The target is a LysR family transcriptional regulator from Bacillales, possibly just one domain of the protein. The site is mostly helical, with a few loop residues, and the binder is an antibody Fv.

Target sequence: MEIKWLKTFIIAASYENFRQASEDLFLTQPAVSKHIQRLQQELGAELFKKKGKHIALTEAGRFFLPHAQKMVRAYEEGVGNFKLWKQGYNRKLTISES

Starting binder: VH: QVQLVQSGAEVKKPGSSVKVSCKASGGSSSIYIMSWVRQAPGQGLEWMGGILLFIGATNYAQKFQGRVTITADESTSTAYMELSSLRSEDTAVYYCARRVLLSGINGLDYWGRGTLVTVSS VL: DIQMTQSPSTLSASVGDRVTITCRASEGIDDNLAWYQQKPGKAPKLLIYKDSKLASGVPSRFSGSRSGTEFTLTISSLQPDDFATYYCQQQYDSPITFGGGTKVEIK

The two are predicted to dock like this:
Amino acid sequence: MEIKWLKTFIIAASYENFRQASEDLFLTQPAVSKHIQRLQQELGAELFKKKGKHIALTEAGRFFLPHAQKMVRAYEEGVGNFKLWKQGYNRKLTISES
Amino acid sequence: QVQLVQSGAEVKKPGSSVKVSCKASGGSSSIYIMSWVRQAPGQGLEWMGGILLFIGATNYAQKFQGRVTITADESTSTAYMELSSLRSEDTAVYYCARRVLLSGINGLDYWGRGTLVTVSS
Amino acid sequence: DIQMTQSPSTLSASVGDRVTITCRASEGIDDNLAWYQQKPGKAPKLLIYKDSKLASGVPSRFSGSRSGTEFTLTISSLQPDDFATYYCQQQYDSPITFGGGTKVEIK
């Protein structure tokens, strides 16, 4: 599971079609579809359904959306906090060698 | 309350580069695209490109492809636009402007005050 | 690129007048049209998005409408604060493009 698939899903969930989502994601429409397809394969469920010419979340999609948001937030906090820790560690190491 | 604070006016020579900053304050939890729009004296508005900070993706108008670089530093909530190989016709006010995603509003709802860049020999 | 043709370029009007500004897209853009107001020396301000929805704090005398690829901004009764330049903008397809602007002046 790739964090970029979750990010794509979170944004796409608010759109009526993948073309419009792709414009805001700065991705091609095939790339958006690929991210969603891979996420659905990993979850074993369809997250979107066709509604006429539009898309909409399935019940599985509505259920997963808040979880996807939590996963992305935890990932970003963990990476961000590690970068801050690493900057402090590297400064301490440099000072102790001089 | 969201505010976009831009760096100060600059005077540049032809052939040089300029880097304009745009710091966002307030509303920092929102997912947004930061766009750069310029306006030459007495002229209309021209979109140059934007960055979606959530995924770090950029998109540039083809007219500026190869001359413009848009970046962001999430730790300081600051976006940057660098325009290289400056010419006199690049003299303009450069705006940063934000479009918040997932809000239902699909327009540029917050604008910086603009940064005047003057390119003269 | 989607071209946005805005007319008129300049409009002279009196306080209380009904003002209509037109913007035509070179291609279909659905409702992906925004209107902005810009006063001299100031950044543009979002007035209308999705062709007809008022942005927060925008007076109800402003309205937007659409017929096919033709979009209209209407000010039902012009106020002194409304003398400005108005721009339409599409964001249906990259690059994002603006109309040429309409300056509304005191008659």

The site includes target K7, I11, R19, E23, D24, L25 and V72 in helices, and F26 and L27 in a loop. Binder residues are called heavy or light and numbered sequentially along each chain. Nothing here rests on measurement: every structure and outcome is predicted. Each candidate is built on the best design so far, the incumbent.

## Candidate 1

Problem: Does binding get stronger or weaker with heavy L to A at position 52, L to V at 101 and L to I at 102, plus light N to A at 32?

Solution: Weaker, by prediction. In the incumbent, heavy L52 rests against target L25 and F26, heavy L101 meets target I11 and D24, and light N32 hydrogen-bonds to target Q20. Shortening all three may loosen these contacts, though the candidate has no reliable pose to check.

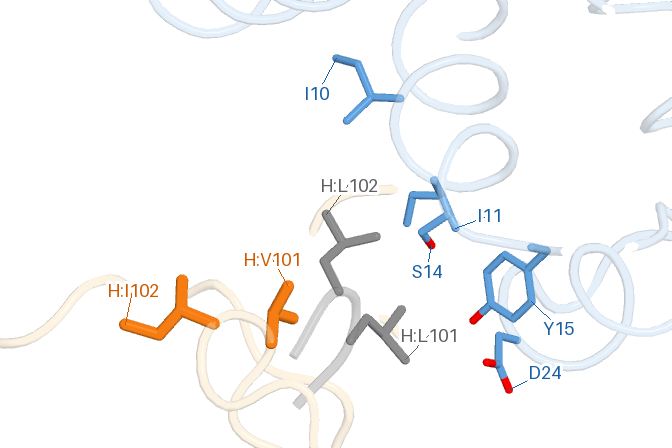
Heavy L to V at 101 and L to I at 102 are overlaid on the incumbent's pose near target I11 and D24, with old side chains gray, new ones orange and target residues blue. Each close-up shows one of several predicted models, with close polar atoms joined by dashes; some don't hold up in repeat predictions, and the text doesn't count them.

## Candidate 2

Problem: Which way does affinity shift with heavy L to A at position 52 and L to V at 102?

Solution: Sharply downward, the prediction says, with no dependable pose. Heavy L102 only grazes the target, so lost hydrophobic packing from heavy L52 is the likelier cause, although neither mutation is tested alone.

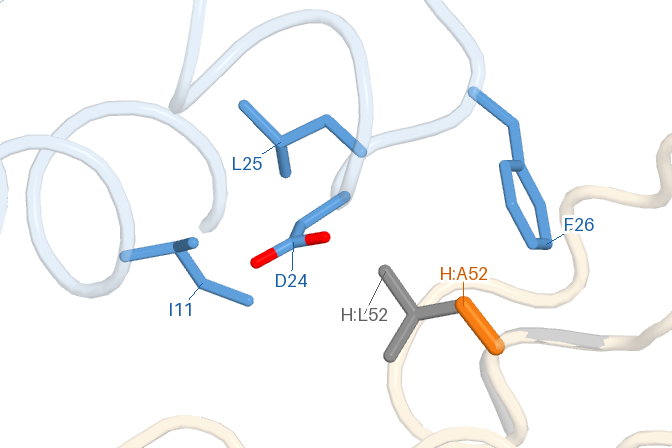
Heavy L to A at 52 is overlaid on the incumbent's pose near target L25 and F26.

## Candidate 3

Problem: Assume heavy F to Y at position 54 and I to Y at 55. Is binding predicted to drop?

Solution: Yes, steeply. Heavy F54 lies against target K7, I11 and V72, and heavy I55 against target K7 and L25. This largely nonpolar patch may not accept extra bulk and hydroxyl groups, but the new pose is uncertain.

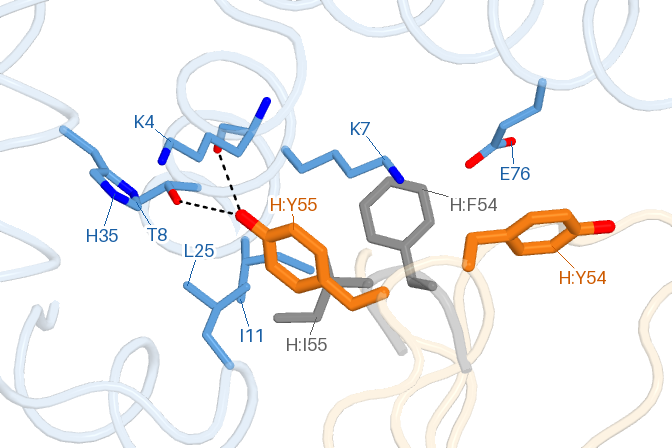
Heavy F to Y at 54 and I to Y at 55 appear with target K7, I11 and L25.

## Candidate 4

Problem: Do heavy S to R at position 30 and A to T at 57 leave the target more firmly bound?

Solution: Yes, far more firmly in the prediction, and this becomes the incumbent. Heavy T57 keeps alanine's contact with target F26, reaches L27 and hydrogen-bonds to the L25 backbone. Heavy I31 gains contact with target I11, while heavy I55 loses target L25. Heavy S30 has no steady contact, and its replacement sits near the like-charged target R73. Threonine is therefore the more plausible contributor, though the two are not separated.

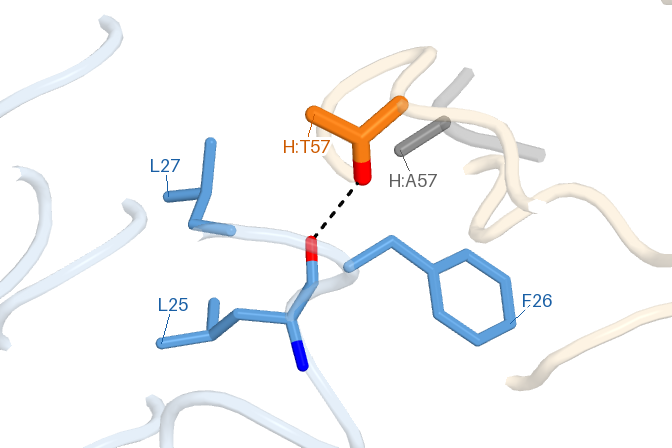
Heavy A to T at 57 appears with target L25, F26 and L27.

## Candidate 5

Problem: Is the binder stronger or weaker with heavy R to E at position 30 and T to I at 57?

Solution: Much weaker, as computed, and its placement is unclear. Glutamate might be expected to suit target R73, but isoleucine lacks threonine's hydroxyl and may forfeit the hydrogen bond to target L25.

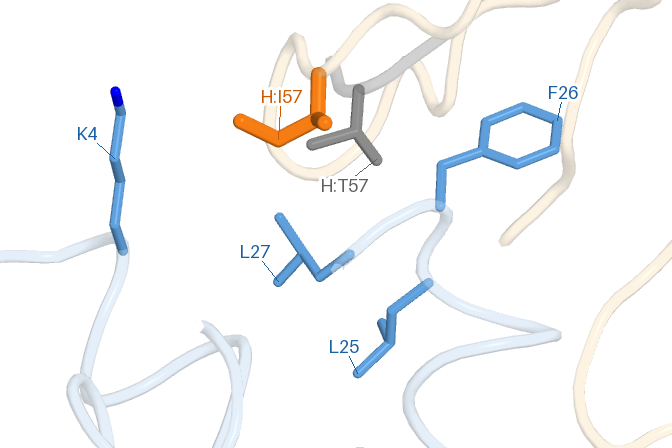
Heavy T to I at 57 appears with target L25, F26 and L27.

## Candidate 6

Problem: Where does affinity move with heavy F to R at position 54 and L to P at 101?

Solution: It is predicted to fall a long way. Both original residues contact target I11. No trustworthy pose emerges, but charge on that hydrophobic surface or proline's backbone constraint could be responsible.

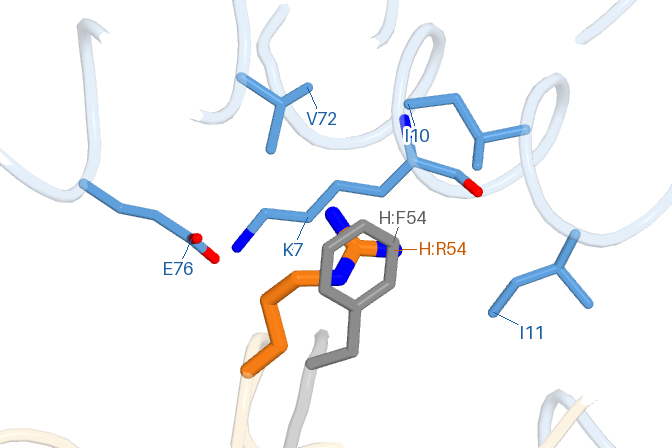
Heavy F to R at 54 is overlaid on the incumbent's pose near target K7, I11 and V72.

## Candidate 7

Problem: Take heavy G to W at position 50, I to Y at 55, T to F at 58 and L to N at 102. Does predicted binding drop?

Solution: Yes, greatly. Heavy G50 and T58 skim target F26, and heavy I55 meets target K7. Three new aromatic side chains may crowd the interface, though the pose is unresolved.

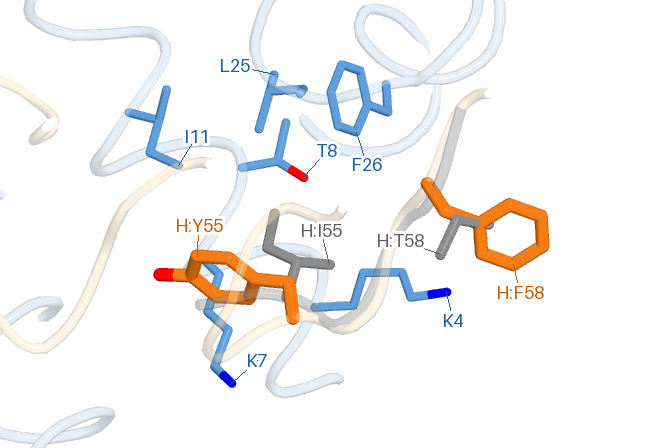
Heavy I to Y at 55 and T to F at 58 are overlaid on the incumbent's pose near target K7 and F26.

## Candidate 8

Problem: Is the target held more firmly after heavy R to D at position 30 and G to F at 50?

Solution: No, the predicted hold is far weaker, without a credible pose. Aspartate should relieve repulsion from target R73, so suspicion falls on fitting a ring into glycine's space beside target F26.

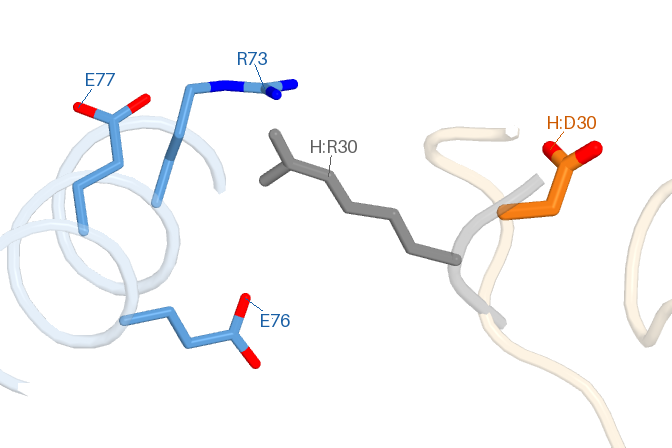
Heavy R to D at 30 is overlaid on the incumbent's pose near target R73, E76 and E77.

## Candidate 9

Problem: Do heavy I to A at position 33 and R to K at 99 strengthen or weaken binding?

Solution: They greatly weaken predicted binding. Heavy A33 keeps isoleucine's contact with target F26 but loses D24. Heavy K99 retains the salt bridge to target D24, suggesting that charge pairing is not enough: the surrounding packing or arginine's geometry may matter too.

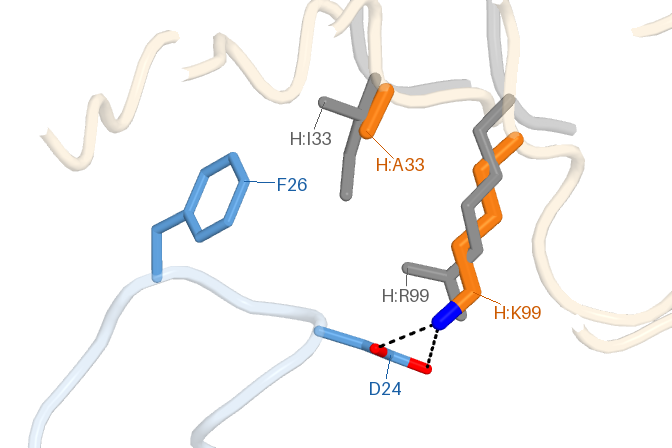
Heavy I to A at 33 and R to K at 99 appear with target D24 and F26.

## Candidate 10

Problem: How does affinity respond to heavy I to F at position 33 and F to G at 54?

Solution: Computed affinity plunges, and the pose is uncertain. Glycine removes the ring that covers target I11 and V72, while phenylalanine may be too large for isoleucine's place against target D24 and F26.

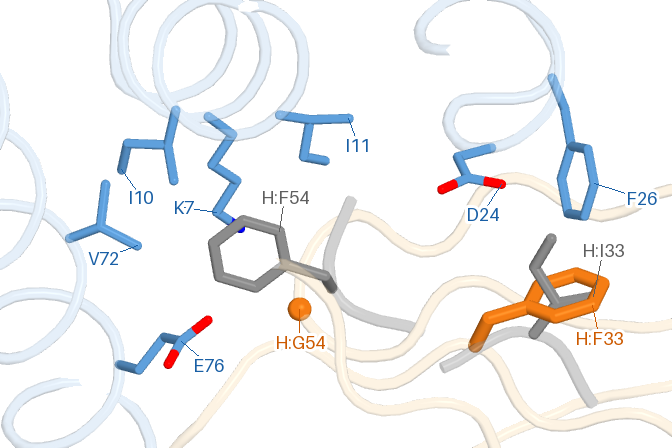
Heavy I to F at 33 and F to G at 54 appear with target I11, D24, F26 and V72.

## Candidate 11

Problem: Suppose heavy T to W at position 58, N to M at 59, L to E at 101 and L to S at 102. Is binding expected to fall?

Solution: Yes, by a lot. Heavy L101 touches target I11 and D24, so glutamate there could lose packing and repel the aspartate. With four mutations and no settled pose, this remains a guess.

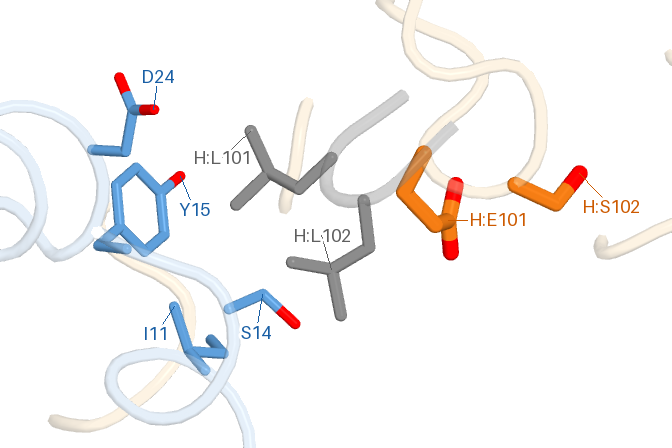
Heavy L to E at 101 and L to S at 102 are overlaid on the incumbent's pose near target I11, S14 and D24.

## Candidate 12

Problem: Do heavy I to Y at position 55 and L to N at 101 give a firmer grip?

Solution: No, a much looser one is predicted, with no reliable placement. Asparagine may suit target I11 poorly. Tyrosine near target K7 again accompanies a large loss, though always alongside other mutations.

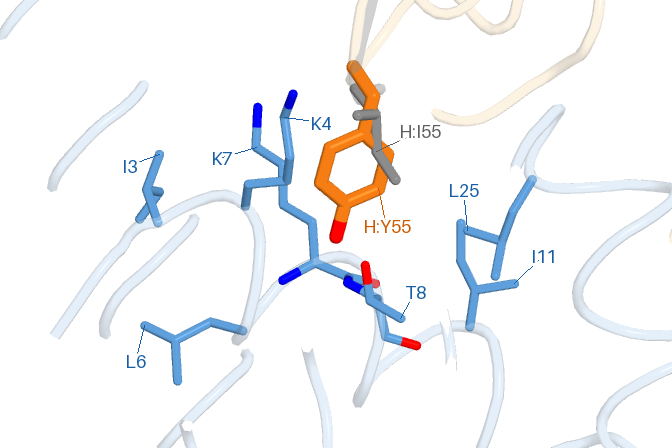
Heavy I to Y at 55 is overlaid on the incumbent's pose near target K7 and L25.

## Candidate 13

Problem: Is binding stronger or weaker with heavy F to A at position 54 and light D to N at 93?

Solution: Far weaker, as modelled. Heavy A54 keeps its backbone hydrogen bond and packing with target K7 but loses I11 and V72, and heavy L52 loses target F26. Light N93 trades repulsion from target E23 for a hydrogen bond to target R19, apparently too little to offset the missing ring.

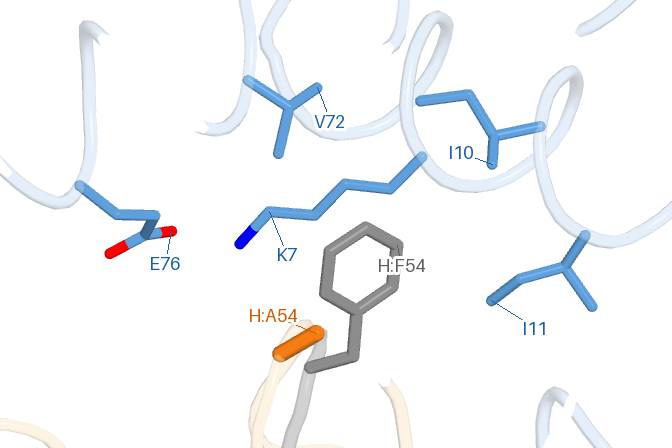
Heavy F to A at 54 appears with target K7, I11 and V72.

## Candidate 14

Problem: In which direction do heavy T to W at position 58 and light D to S at 93 move affinity?

Solution: Upward, by prediction, and both are carried forward. Heavy W58, like threonine, only brushes target F26. Light S93 removes a negative charge beside target E23, a plausible source of the gain. Heavy I55 also regains target L25.

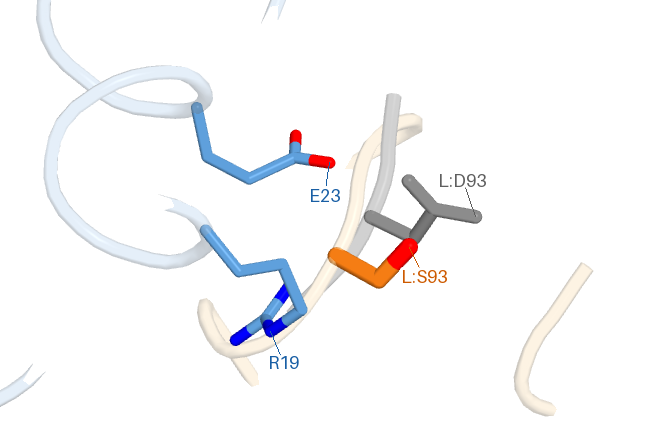
Light D to S at 93 appears with target R19 and E23.

## Candidate 15

Problem: Assume heavy L to P at position 53, I to L at 55 and G to P at 104, plus light Q to H at 91. Is binding predicted to drop?

Solution: No, it is predicted to rise, making this the incumbent. Heavy I55 contacts target K7, I11 and L25, whereas leucine spans K4, K7, L25 and L27. Neither proline steadily touches the target, though they may stiffen their loops. Light H91 gives up a backbone hydrogen bond to target Q20. No single mutation can claim the credit.

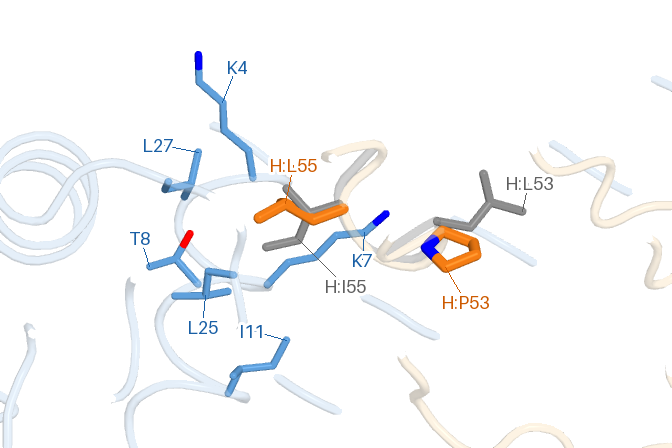
Heavy I to L at 55 and L to P at 53 appear with target K4, K7, L25 and L27.

## Candidate 16

Problem: Is the target bound more firmly with heavy W to T at position 58 and light S to T at 93?

Solution: No, about as firmly in the prediction, so the incumbent stays. Light T93 adds a hydrogen bond to target E23, and heavy position 58 still only skims target F26. The tryptophan appears dispensable.

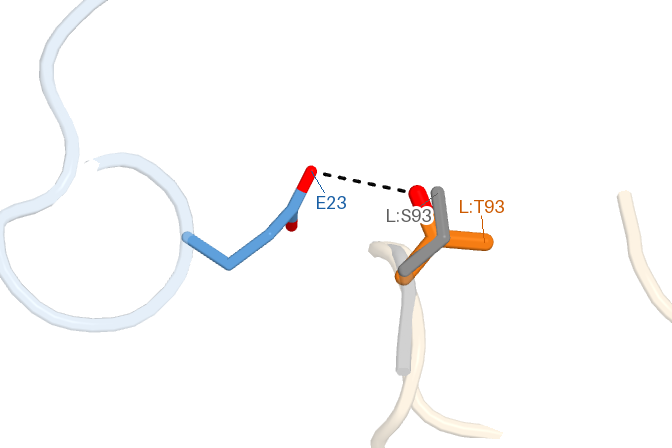
Light S to T at 93 appears with target E23.

## Candidate 17

Problem: Do heavy N to S at position 59 and light S to Y at 94 make a stronger or weaker binder?

Solution: Neither; predicted binding is about level, and the incumbent remains. Heavy S59 still meets target F26. Light Y94 keeps the backbone hydrogen bond to target E23, replacing serine's other bond with packing against target E23 and F26 and a hydrogen bond to D24. These exchanges may cancel.

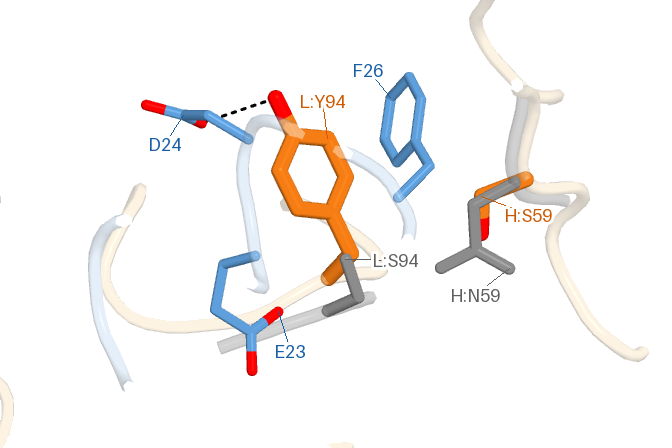
Light S to Y at 94 and heavy N to S at 59 appear with target E23, D24 and F26.

## Candidate 18

Problem: Which way does affinity go with heavy I to A at position 31, G to I at 50, L to M at 55 and T to M at 57?

Solution: Far downward, as computed, with no convincing pose. Heavy M57 lacks the hydroxyl that probably bonds to target L25, and heavy I50 may crowd target F26. The other two mutations could also contribute.

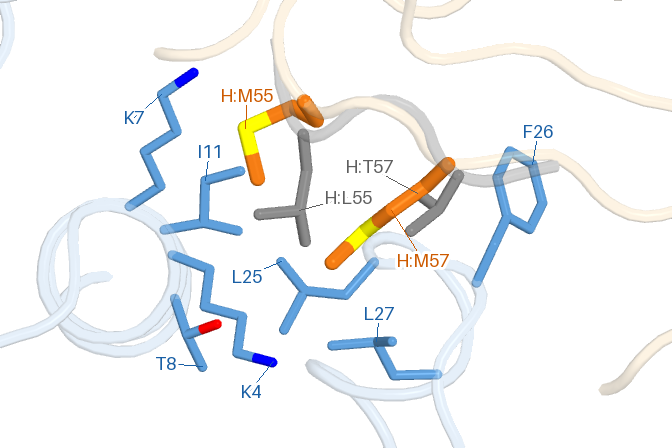
Heavy L to M at 55 and T to M at 57 are overlaid on the incumbent's pose near target K7, L25, F26 and L27.

## What the target wants

Candidate 15 is the best overall, predicted to bind far better than the start. It combines the mutations of candidates 4, 14 and 15.

Final binder: VH: QVQLVQSGAEVKKPGSSVKVSCKASGGSSRIYIMSWVRQAPGQGLEWMGGILPFLGTWNYAQKFQGRVTITADESTSTAYMELSSLRSEDTAVYYCARRVLLSPINGLDYWGRGTLVTVSS VL: DIQMTQSPSTLSASVGDRVTITCRASEGIDDNLAWYQQKPGKAPKLLIYKDSKLASGVPSRFSGSRSGTEFTLTISSLQPDDFATYYCQQHYSSPITFGGGTKVEIK

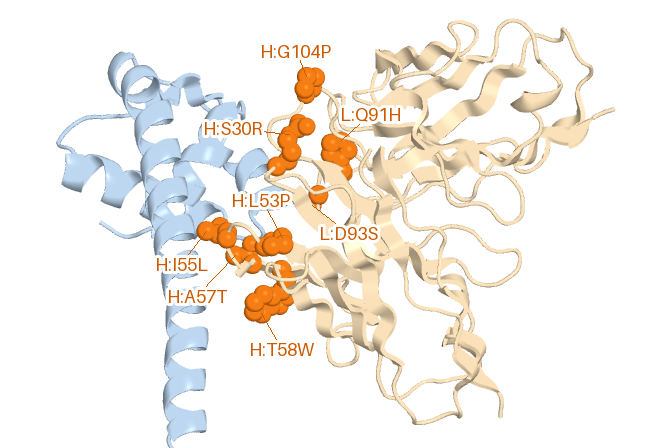
The final complex shows the target in pale blue and the binder in pale orange, with side chains changed from the start as orange spheres.

The predictions favor a hydrophobic heavy-chain surface: an aromatic F54 over target K7, I11 and V72, and aliphatic I33, L52, L55 and L101 around target I11 and the stretch from D24 to L27. Polar contacts complete it, with heavy T57 bonding to the target L25 backbone and heavy R99 pairing with target D24. Light Y92 and S94 make backbone hydrogen bonds to target R19 and E23, and a small neutral residue seems to suit light position 93.

Because the mutations come in groups, the cautions are inferences. The predictions argue against bulk at heavy 50, tyrosine at heavy 55, losing the hydroxyl at heavy 57, and making the hydrophobic contact residues smaller or more polar.